Antibody Fv mutations against a tail fiber assembly protein

The target is a tail fiber assembly protein from Enterobacterales.

Target sequence: MLTLKNINTYKPEYYDLMPPCLYLQTEDGKDWYYHRLKFQADTLKICYDSDNVIRMASYNAEYICPPSGCSVSEVAPDEVPVGFNDLGDWIFDGAGIVARVYTAEELIAQAEALRAKLLAQATTALAPLQDAIDLDLATDAERTSLDAWKTFRVLLNRLDISTAPDIEWPVKPGRALLDGKA

Starting heavy chain (HC) and light chain (LC), each numbered sequentially: VH: QVQLQQSGPRLVRPSQTLSLTCAISGDGIDDYLDYWSWIRQSPSRGLEWLGRTLVTSSLSDDYAVSVKSRITVNPDTSRNQFTLQLNSVTPEDTALYYCARQPSPLSRLRNALQYWGQGTLVTVSS VL: QSALTQPASVSGSPGQSITISCTGTSSDIGGKDYVSWYQQHPDKAPKVLLYEVSKRPSGVSSRFSGSKSGNTASLTISGLQAEDQADYHCSSFTSNGVFVFGGGTKLTVL

Predicted starting complex, target first:
């Protein structure tokens, strides 16, 4: 199995005679574009950063664009874990793909981002309901929905994010209200 | 409360495609980083997890080895539902099928199947 | 065969305690504390009873408790009641991102 380590930009010896593009080499001087052709056709190519976090993966090496400082390895298809993604949840430990273990600080940051997303959704949902109230046009269903979204927003703001990942997220109001009649 | 409502019972002939729908109420399918799963149950095999989908990435879709070549789980955010498609069925695929929610990795129940649908009995026979 | 081994049945009288075992390997039960237990009454979907070996979701009675030693997890039900008569399934969420289940245990309350 081939590994191309610590790929960075460089100027090849005959640069002035070559097409004008960005050239990449491994830490031991192997050209990326030449050596990527040596990967096996049926393997998964994984691109991972200096912390071994997998940031990009493809079965076609031509779709891998390694950022500076990243490495590329290939893994047999039957050794790719169930649940694998290239969204930063997996690492390469030198022998295989394993699940990433997040720090407490990283988990808190992820939970804060999720809360912010849900608060934005609540604000968007509240706006037309509040307009209906303000214009004395609200139905009973719209009044109920407004109270539910306000309650959801209050509960989100009261969450103790420091307990991540052991958070009890409040239930978002009303797919039942959206699916049902007023 | 979050509820998962499945389509009714289905009779499917061998070699055809089994198709089931799971509709979600009380949450949006894309509101959290939740996984949405299908499980089946038969007297001979008990509970058997089939696969799951993550709305944000199709690379995150996971399937049991036993069905991997025949199964697809598809989210549909516009209808707040997800579907099971199982191709080329045989009588061995006769089972009670459940959908289930696996909560976000940022949730207390992140390593369990928290909410289950009511079940759909699917019979595969000529 | 089921990936995890449970007894096919157990029985007890009202007020007694019973324990249901679930045995796997170092790659599932023995690897991580991702063991869950599900209660299933006849003609009903399973309902999560315990997660992460011993934790109870909101609304689950403290009569249900869990433990793990090596490759074996245990569910203990104290103060048995008639409504506890059901099927009980153990499950492990493995390091590979899959769920595996036990064969299930039928609890009879006599």
């Amino acid at each position: 199995m081939l590994t191309l380590k610590n790929i960075n930009t460089y100027k090849p010896e005959y640069y002035d005679l070559m097409p004008p593009c960005l050239y990449l080499q491994t830490e031991d001087g192997k050209d990326w574009y030449y050596h990527r052709l040596k990967f096996q056709a049926d393997t998964l190519k994984i691109c991972y950063d200096s912390d071994n976090v997998i940031r990009m993966a493809s079965y076609n090496a031509e779709y891998i664009c390694p950022p500076s400082g990243c490495s590329v390895s290939e893994v047999a298809p039957d050794e790719v874990p169930v649940g694998f993604n290239d969204l930063g949840d997996w690492i390469f430990d030198g022998a295989g793909i394993v699940a990433r273990v997040y720090t407490a600080e990283e988990l808190i940051a992820q939970a804060e981002a999720l809360r912010a997303k849900l608060l934005a959704q609540a604000t968007t949902a509240l706006a037309p309901l509040q307009d209906a109230i303000d214009l004395d046009l609200a139905t009973d269903a719209e009044r109920t929905s407004l109270d539910a979204w306000k309650t959801f927003r209050v509960l989100l703001n009261r969450l103790d994010i420091s307990t991540a990942p052991d958070i009890e997220w409040p239930v978002k109001p009303g797919r039942a209200l959206l699916d049902g009649k007023a | 409360q979050v509820q998962l409502q499945q389509s009714g019972p289905r009779l499917v002939r061998p070699s055809q495609t089994l198709s089931l729908t799971c509709a979600i109420s009380g949450d949006g399918i894309d509101d959290y980083l939740d996984y949405w799963s299908w499980i089946r149950q038969s007297p001979s095999r008990g509970l058997e997890w089939l696969g799951r989908t993550l709305v944000t990435s199709s690379l995150s879709d996971d399937y049991a080895v036993s069905v991997k070549s025949r199964i697809t789980v598809n989210p549909d955010t516009s209808r707040n539902q997800f579907t099971l498609q199982l191709n080329s069925v045989t009588p061995e695929d006769t089972a009670l099928y459940y959908c289930a929610r696996q909560p976000s990795p940022l949730s207390r129940l992140r390593n369990a199947l928290q909410y289950w649908g009511q079940g759909t009995l699917v019979t595969v026979s000529s | 065969q089921s990936a995890l081994t449970q007894p096919a049945s157990v029985s007890g009288s009202p007020g007694q305690s019973i324990t249901i075992s679930c045995t796997g390997t170092s790659s599932d039960i023995g690897g991580k504390d991702y063991v869950s237990w599900y209660q299933q009454h006849p003609d009903k979907a399973p309902k999560v009873l315990l997660y992460e070996v011993s934790k109870r979701p909101s609304g689950v009675s403290s009569r249900f408790s869990g433990s793990k030693s090596g490759n074996t997890a245990s569910l203990t039900i104290s103060g048995l009641q008639a409504e506890d008569q059901a099927d009980y399934h153990c499950s492990s969420f493995t390091s590979n991102g899959v769920f595996v289940f036990g064969g299930g245990t039928k609890l009879t309350v006599l």

Every structure and effect described here comes from computational prediction, not measurement.

Trial 1. With arginine in place of HC Pro105, the binder is predicted to bind far more avidly than the starting design. The proline, in CDR-H3, only grazes target Pro165. Arginine forms a salt bridge with target Asp89, lies against Tyr102 and hydrogen-bonds to Gln110. Its length and charge probably let it reach polar partners that proline cannot. HC Asp27 also gains contact with target Val171. The mutation is kept.

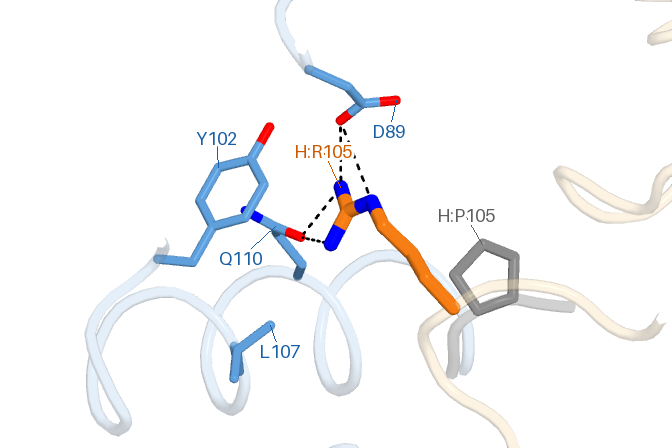
Arginine (orange) in place of HC Pro105 (gray), with target Asp89, Tyr102, Leu107 and Gln110 (blue). Here and below, any dashes link polar atoms that lie close in one sampled model; a bond that most other predictions lack is treated as absent in the text.

Trial 2. This variant carries asparagine in place of HC Asp31, glutamate in place of HC Tyr32, isoleucine in place of HC Leu54 and threonine in place of LC Asn96, and is predicted to underperform the best design so far. In CDR-H1, position 31 loses its salt bridge to target Lys172. Position 32 trades packing against target Leu114, Leu118 and Trp169 for polar bonds to Lys117 and Gln121. HC Ile54 has no lasting contact, LC Thr96 meets target Pro81, and the binder shifts. Removing a ring from a hydrophobic patch may be costly, but no mutation is isolated. None is kept.

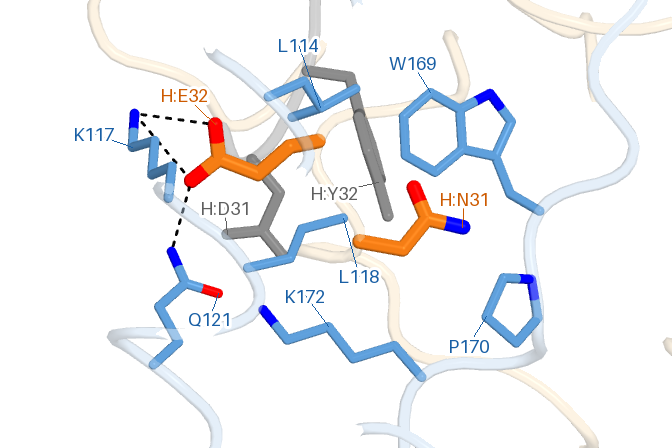
Glutamate in place of HC Tyr32 and asparagine in place of HC Asp31, with target Lys117, Leu118, Trp169 and Lys172.

Trial 3. Lysine in place of HC Thr56 is a predicted gain for binding. The CDR-H2 threonine brushes target Leu87, while lysine finds no consistent partner here, so the contacts do not explain the gain. The mutation is carried forward.

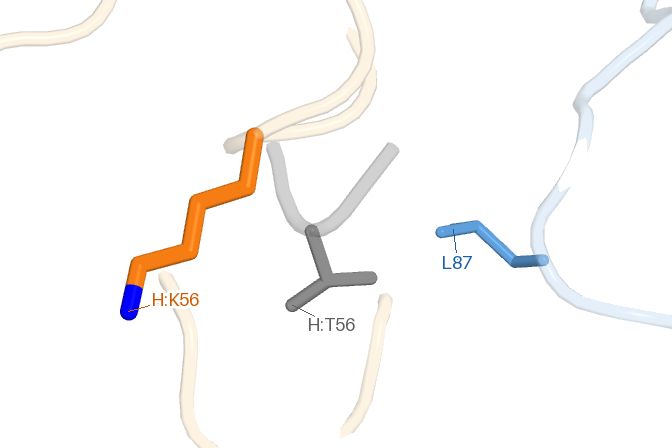
Lysine in place of HC Thr56, with target Leu87.

Trial 4. Phenylalanine in place of HC Leu106 seems to hurt predicted binding. This CDR-H3 position retains its contact with target Gln110 and its backbone hydrogen bond to Trp169, and the ring adds packing against Leu114 and Trp169. The added contact brings no benefit, perhaps because the site suits leucine's shape better. Leucine stays.

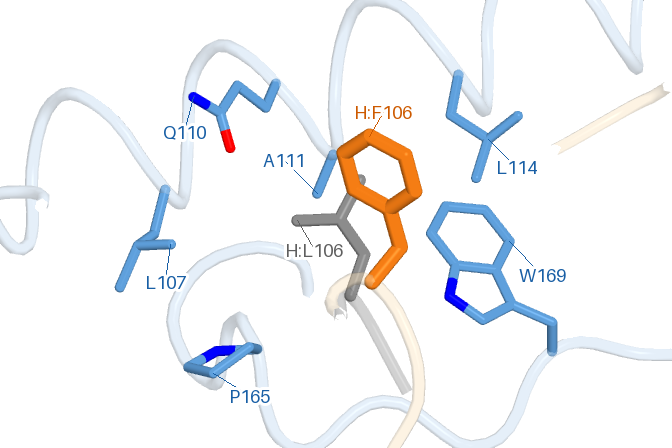
Phenylalanine in place of HC Leu106, with target Gln110, Leu114 and Trp169.

Trial 5. With glycine in place of HC Ser57, the binder is expected to bind about as avidly as the best design so far. Position 57 in CDR-H2 loses most of its contact with target Leu87, but HC Leu33 takes up that residue, possibly compensating. HC Leu59 loses its packing against target Phe84. Serine stays.

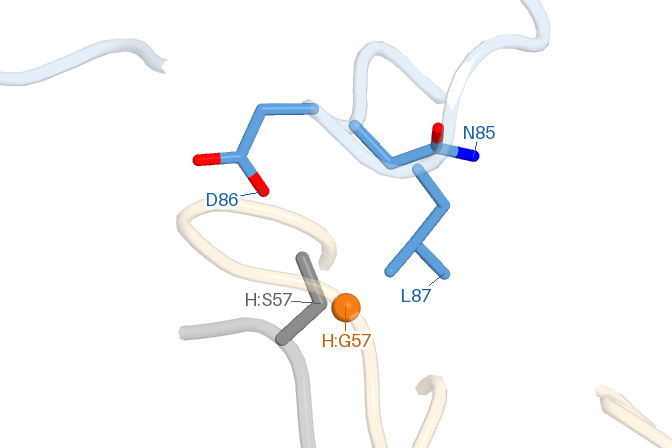
Glycine in place of HC Ser57, with target Asn85, Asp86 and Leu87.

Trial 6. The binder carrying lysine in place of HC Leu106 falls far below the best design so far in predicted binding. Lysine gives up leucine's contacts with target Gln110 and Trp169 and pairs with target Asp89. Meanwhile HC Arg105 loses both its bridge to that aspartate and its contact with target Tyr102, suggesting that the adjacent positive charges compete for one partner. The mutation is dropped.

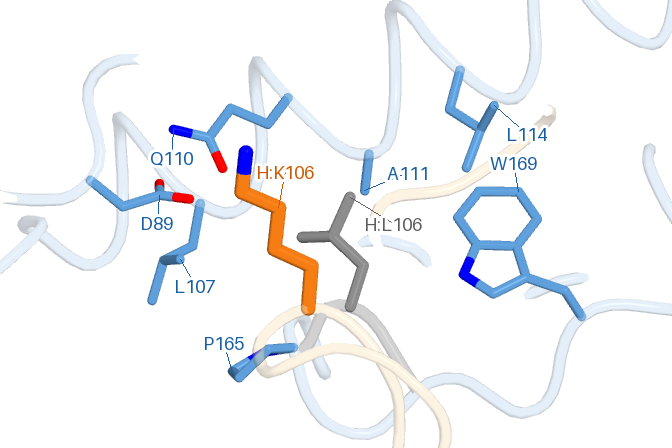
Lysine in place of HC Leu106, with target Asp89, Gln110 and Trp169.

Trial 7. Lysine in place of HC Arg108 is predicted to be binding-neutral. Either CDR-H3 residue lies along target Asp166, Ile167 and Glu168, with a main-chain hydrogen bond to Ile167 and a salt bridge to Glu168. A long, positive side chain appears sufficient. The best design so far is unchanged.

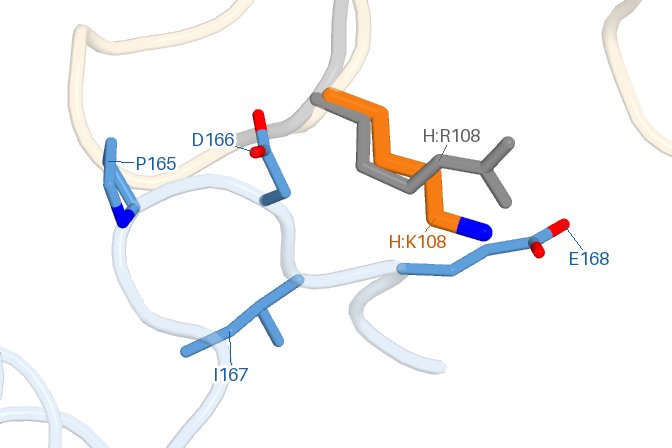
Lysine in place of HC Arg108, with target Asp166, Ile167 and Glu168.

Trial 8. Together, phenylalanine in place of HC Tyr32, glycine in place of HC Leu33, phenylalanine in place of HC Leu54 and lysine in place of HC Arg108 seem to help predicted binding. The ring at 32 keeps target Leu118 and exchanges Leu114 for Trp169. HC Phe54 rests against target Leu87, which both replaced leucines only skimmed, and HC Gly33 has no stable contact. HC Lys108 preserves arginine's interactions and is neutral alone, so the gain probably involves the other three, though their shares are unknown. All four are kept.

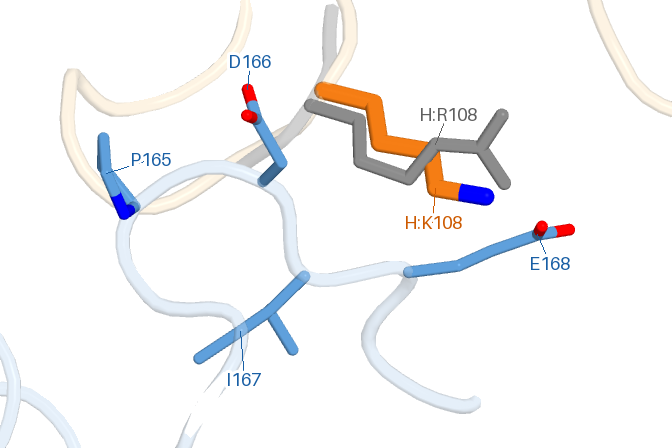
Lysine in place of HC Arg108, with target Pro165 through Glu168.

Trial 9. With histidine in place of HC Asn111, the binder is expected to bind about as well as the best design so far. Although this position is in CDR-H3, neither residue engages the target consistently, which may explain the indifference. Asparagine stays.

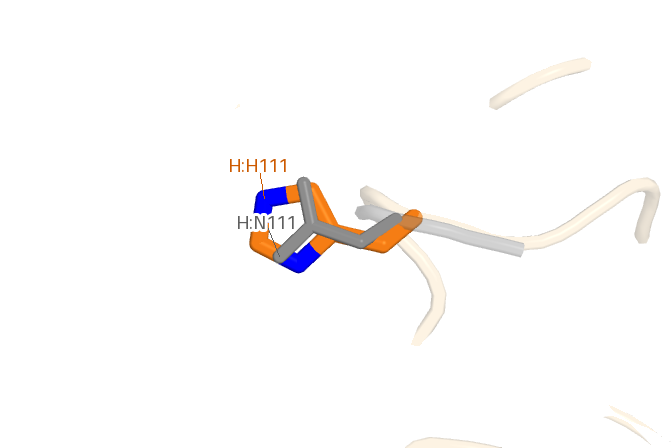
Histidine in place of HC Asn111, with no target residue close enough to draw.

Trial 10. This variant carries tyrosine in place of each of HC Phe32, Phe54 and Leu106, plus serine in place of LC Asn96, and is predicted to underperform the best design so far. HC Tyr32 adds a hydrogen bond to the backbone of target Pro170, and HC Tyr106 adds packing against target Leu114 and Trp169. However, position 54 loosens from target Leu87, and HC Arg105 loses target Tyr102. LC position 96 still just grazes target Val82. The result echoes the ring at 106 in trial 4, without isolating it. None is kept.

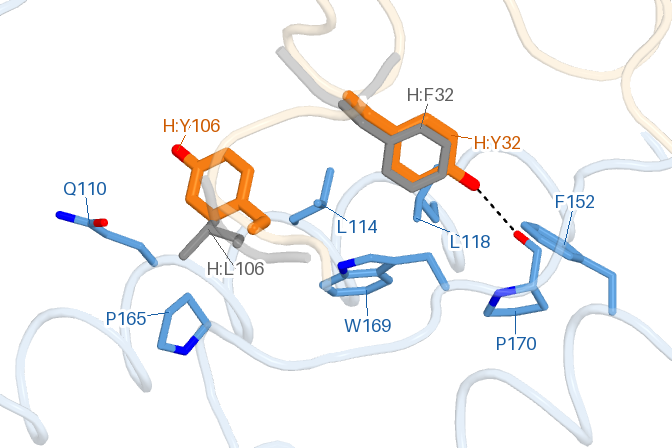
Tyrosine in place of HC Leu106 and HC Phe32, with target Gln110, Leu114, Leu118, Trp169 and Pro170.

Trial 11. Leucine in place of each of HC Gly26, Arg105 and Ser107, with tryptophan in place of HC Leu59, is a large predicted loss for binding. The variant cannot be placed reliably on the target, so its contacts are unknown. Beforehand, HC Gly26 skirts target residues 171 to 175, HC Leu59 nestles against target Ala57, Tyr59, Phe84 and Asp86, and HC Ser107 shares a main-chain hydrogen bond with target Pro165. Losing the HC Arg105 salt bridge and adding bulk at these sites are both plausible causes. The set is dropped.

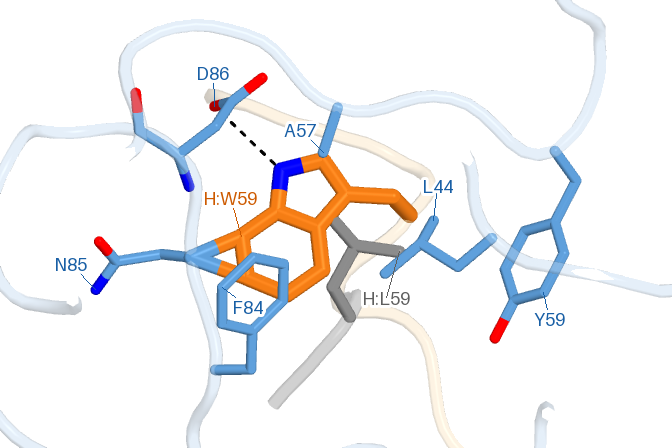
Tryptophan in place of HC Leu59, with target Ala57, Tyr59, Phe84 and Asp86.

Trial 12. Valine in place of HC Phe32, phenylalanine in place of HC Ser57, tyrosine in place of HC Arg110 and asparagine in place of LC Gly97 seem to hurt predicted binding severely. No dependable arrangement of the complex emerges. The mutations remove the ring beside target Leu118 and Trp169 and the charge paired with target Asp166, and enlarge two residues that made only glancing contact. Any of these could contribute, and none is kept.

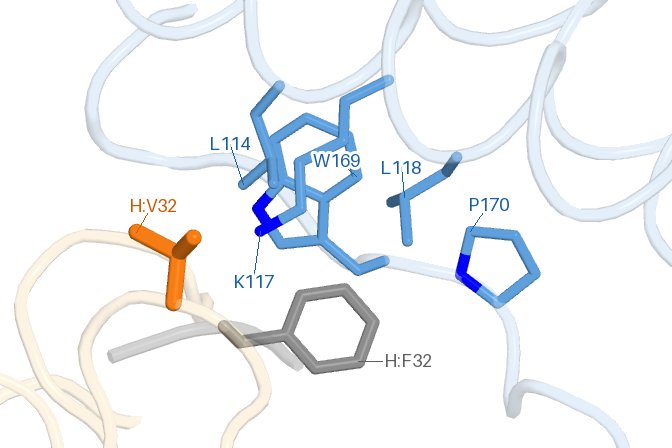
Valine in place of HC Phe32, laid onto the earlier design's pose, with target Leu114, Leu118 and Trp169.

Trial 13. With alanine in place of HC Leu106, the binder is expected to bind less avidly than the best design so far. The backbone hydrogen bond to target Trp169 survives, but packing against Gln110 is lost. HC Lys108 also loses its salt bridge to target Glu168, and HC Asn80 its contact with target Arg175. Since smaller, larger and charged replacements all fare worse, a medium-sized nonpolar side chain probably seats the loop best. Leucine stays.

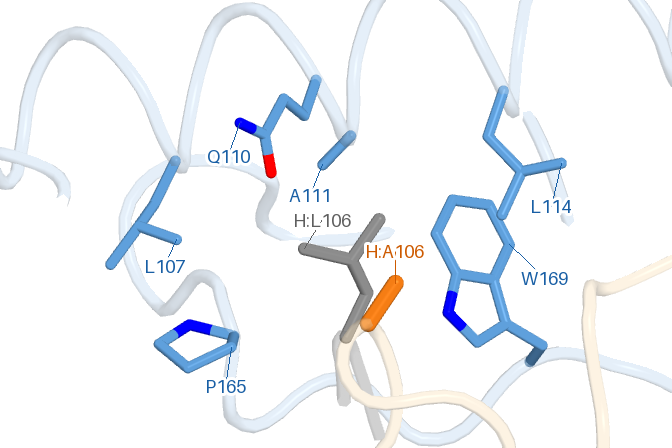
Alanine in place of HC Leu106, with target Gln110, Leu114 and Trp169.

Trial 14. The binder carrying isoleucine in place of LC Val35 roughly matches the best design so far in predicted binding. This conservative CDR-L1 mutation adds one carbon at a position with no persistent target contact before or after. Valine stays.

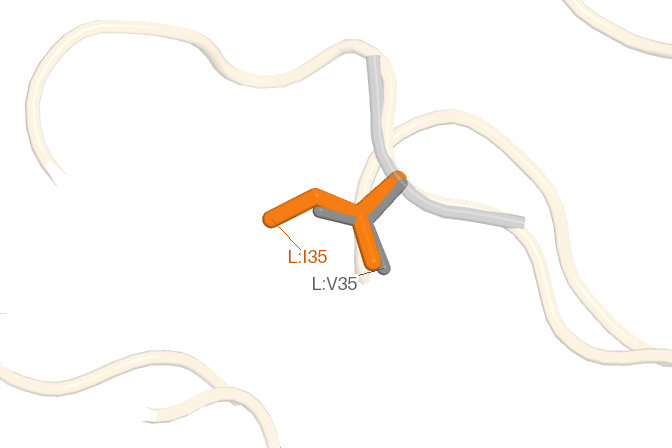
Isoleucine in place of LC Val35, with no target residue close enough to draw.

Trial 15. Leucine in place of HC Arg110 is a large predicted loss for binding. The CDR-H3 arginine lies against target Pro165, hydrogen-bonds to its backbone and forms a salt bridge with Asp166. Leucine's side chain can supply neither polar interaction, which is probably why this single mutation leaves the binder's placement uncertain. Arginine stays.

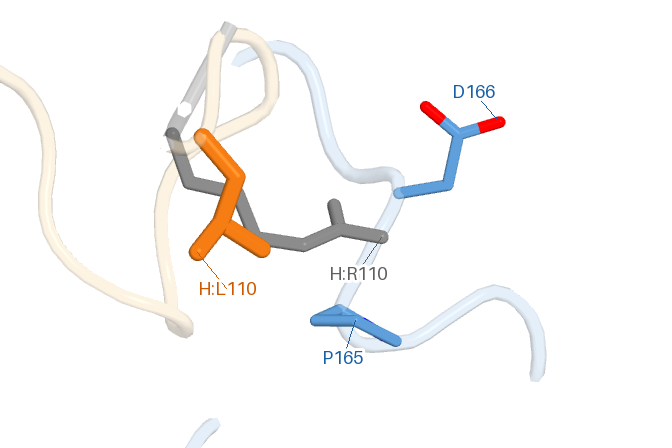
Leucine in place of HC Arg110, with target Pro165 and Asp166.

Trial 16. Tyrosine in place of both HC Phe32 and Leu106, phenylalanine in place of HC Leu59 and lysine in place of HC Arg105 seem to hurt predicted binding greatly. Both tyrosines add contact with target Leu114, HC Tyr32 hydrogen-bonds to target Pro170, and HC Phe59 reaches target Leu44. HC Lys105 keeps the bridge to target Asp89 but loses Tyr102 and Gln110. Charge alone may not replace arginine's broad, flat end group, although the ring at 106 and the other mutations could also be responsible. None is kept.

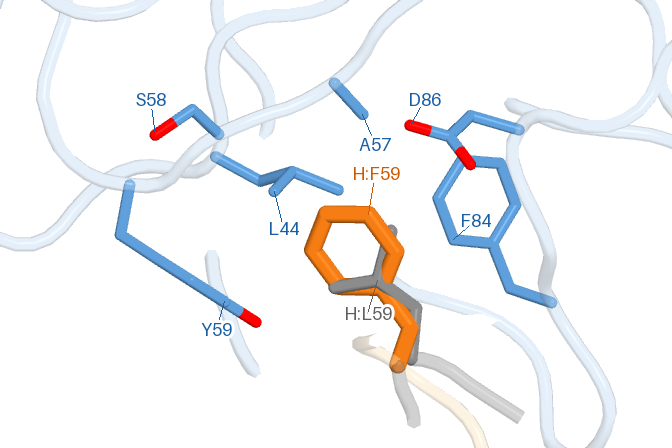
Phenylalanine in place of HC Leu59, with target Leu44, Ala57, Tyr59, Phe84 and Asp86.

Trial 17. With isoleucine in place of LC Lys55, the binder is expected to bind about as avidly as the best design so far. This CDR-L2 lysine bridges to target Asp166 in the starting design but by now only brushes it, so little seems lost when isoleucine makes no regular contact. Lysine stays.

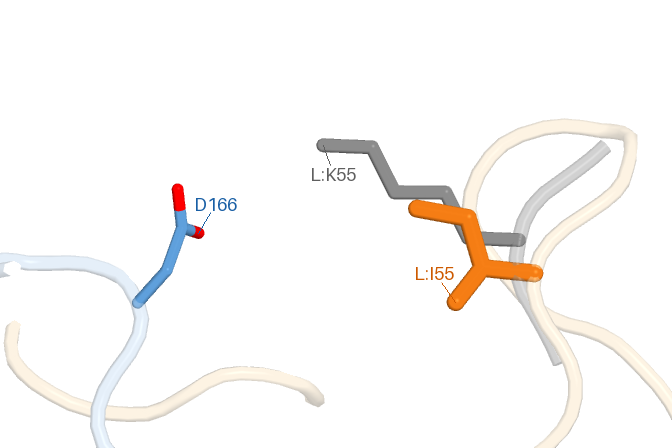
Isoleucine in place of LC Lys55, with target Asp166.

The best design overall comes from trial 8 and is predicted to bind far better than the start, with a confidently modelled interface. It carries HC Phe32, Gly33, Phe54, Lys56, Arg105 and Lys108.

Final sequence: VH: QVQLQQSGPRLVRPSQTLSLTCAISGDGIDDFGDYWSWIRQSPSRGLEWLGRTFVKSSLSDDYAVSVKSRITVNPDTSRNQFTLQLNSVTPEDTALYYCARQPSRLSKLRNALQYWGQGTLVTVSS VL: QSALTQPASVSGSPGQSITISCTGTSSDIGGKDYVSWYQQHPDKAPKVLLYEVSKRPSGVSSRFSGSKSGNTASLTISGLQAEDQADYHCSSFTSNGVFVFGGGTKLTVL

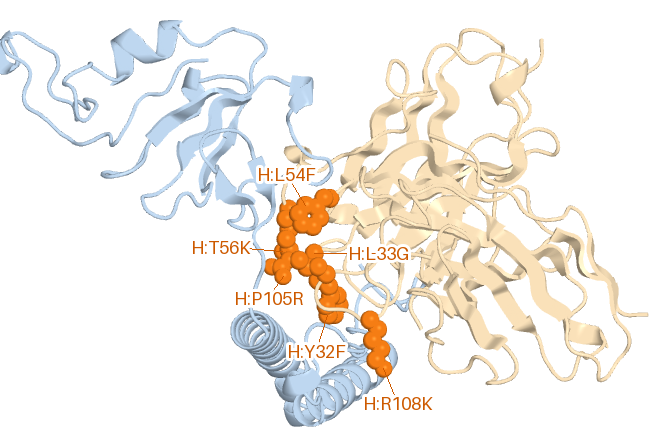
The final complex, with the target pale blue, the binder pale orange and side chains that differ from the start as orange spheres.

The predictions favor a positively charged CDR-H3 facing the target's acidic residues: arginine at HC 105 for Asp89, arginine at HC 110 for Asp166, and lysine or arginine at HC 108 for Glu168. Main-chain hydrogen bonds from HC 106 to 108 align this loop with the target, and leucine is the preferred residue tried at HC 106.

Around that loop, they favor hydrophobic contacts: HC Phe32 against target Leu118 and Trp169, HC Phe54 against target Leu87, and HC Leu59 against target Ala57, Tyr59 and Phe84, although these positions are tested only in combinations. Lysine is favored at HC 56 and touches target Leu87 in the final model. HC 57 and 111 and LC 35 and 55 tolerate the single mutations tried. The predictions argue against removing the charge at HC 105 or 110, against an aromatic, tiny or positive residue at HC 106, and against adding bulk merely to make more contacts.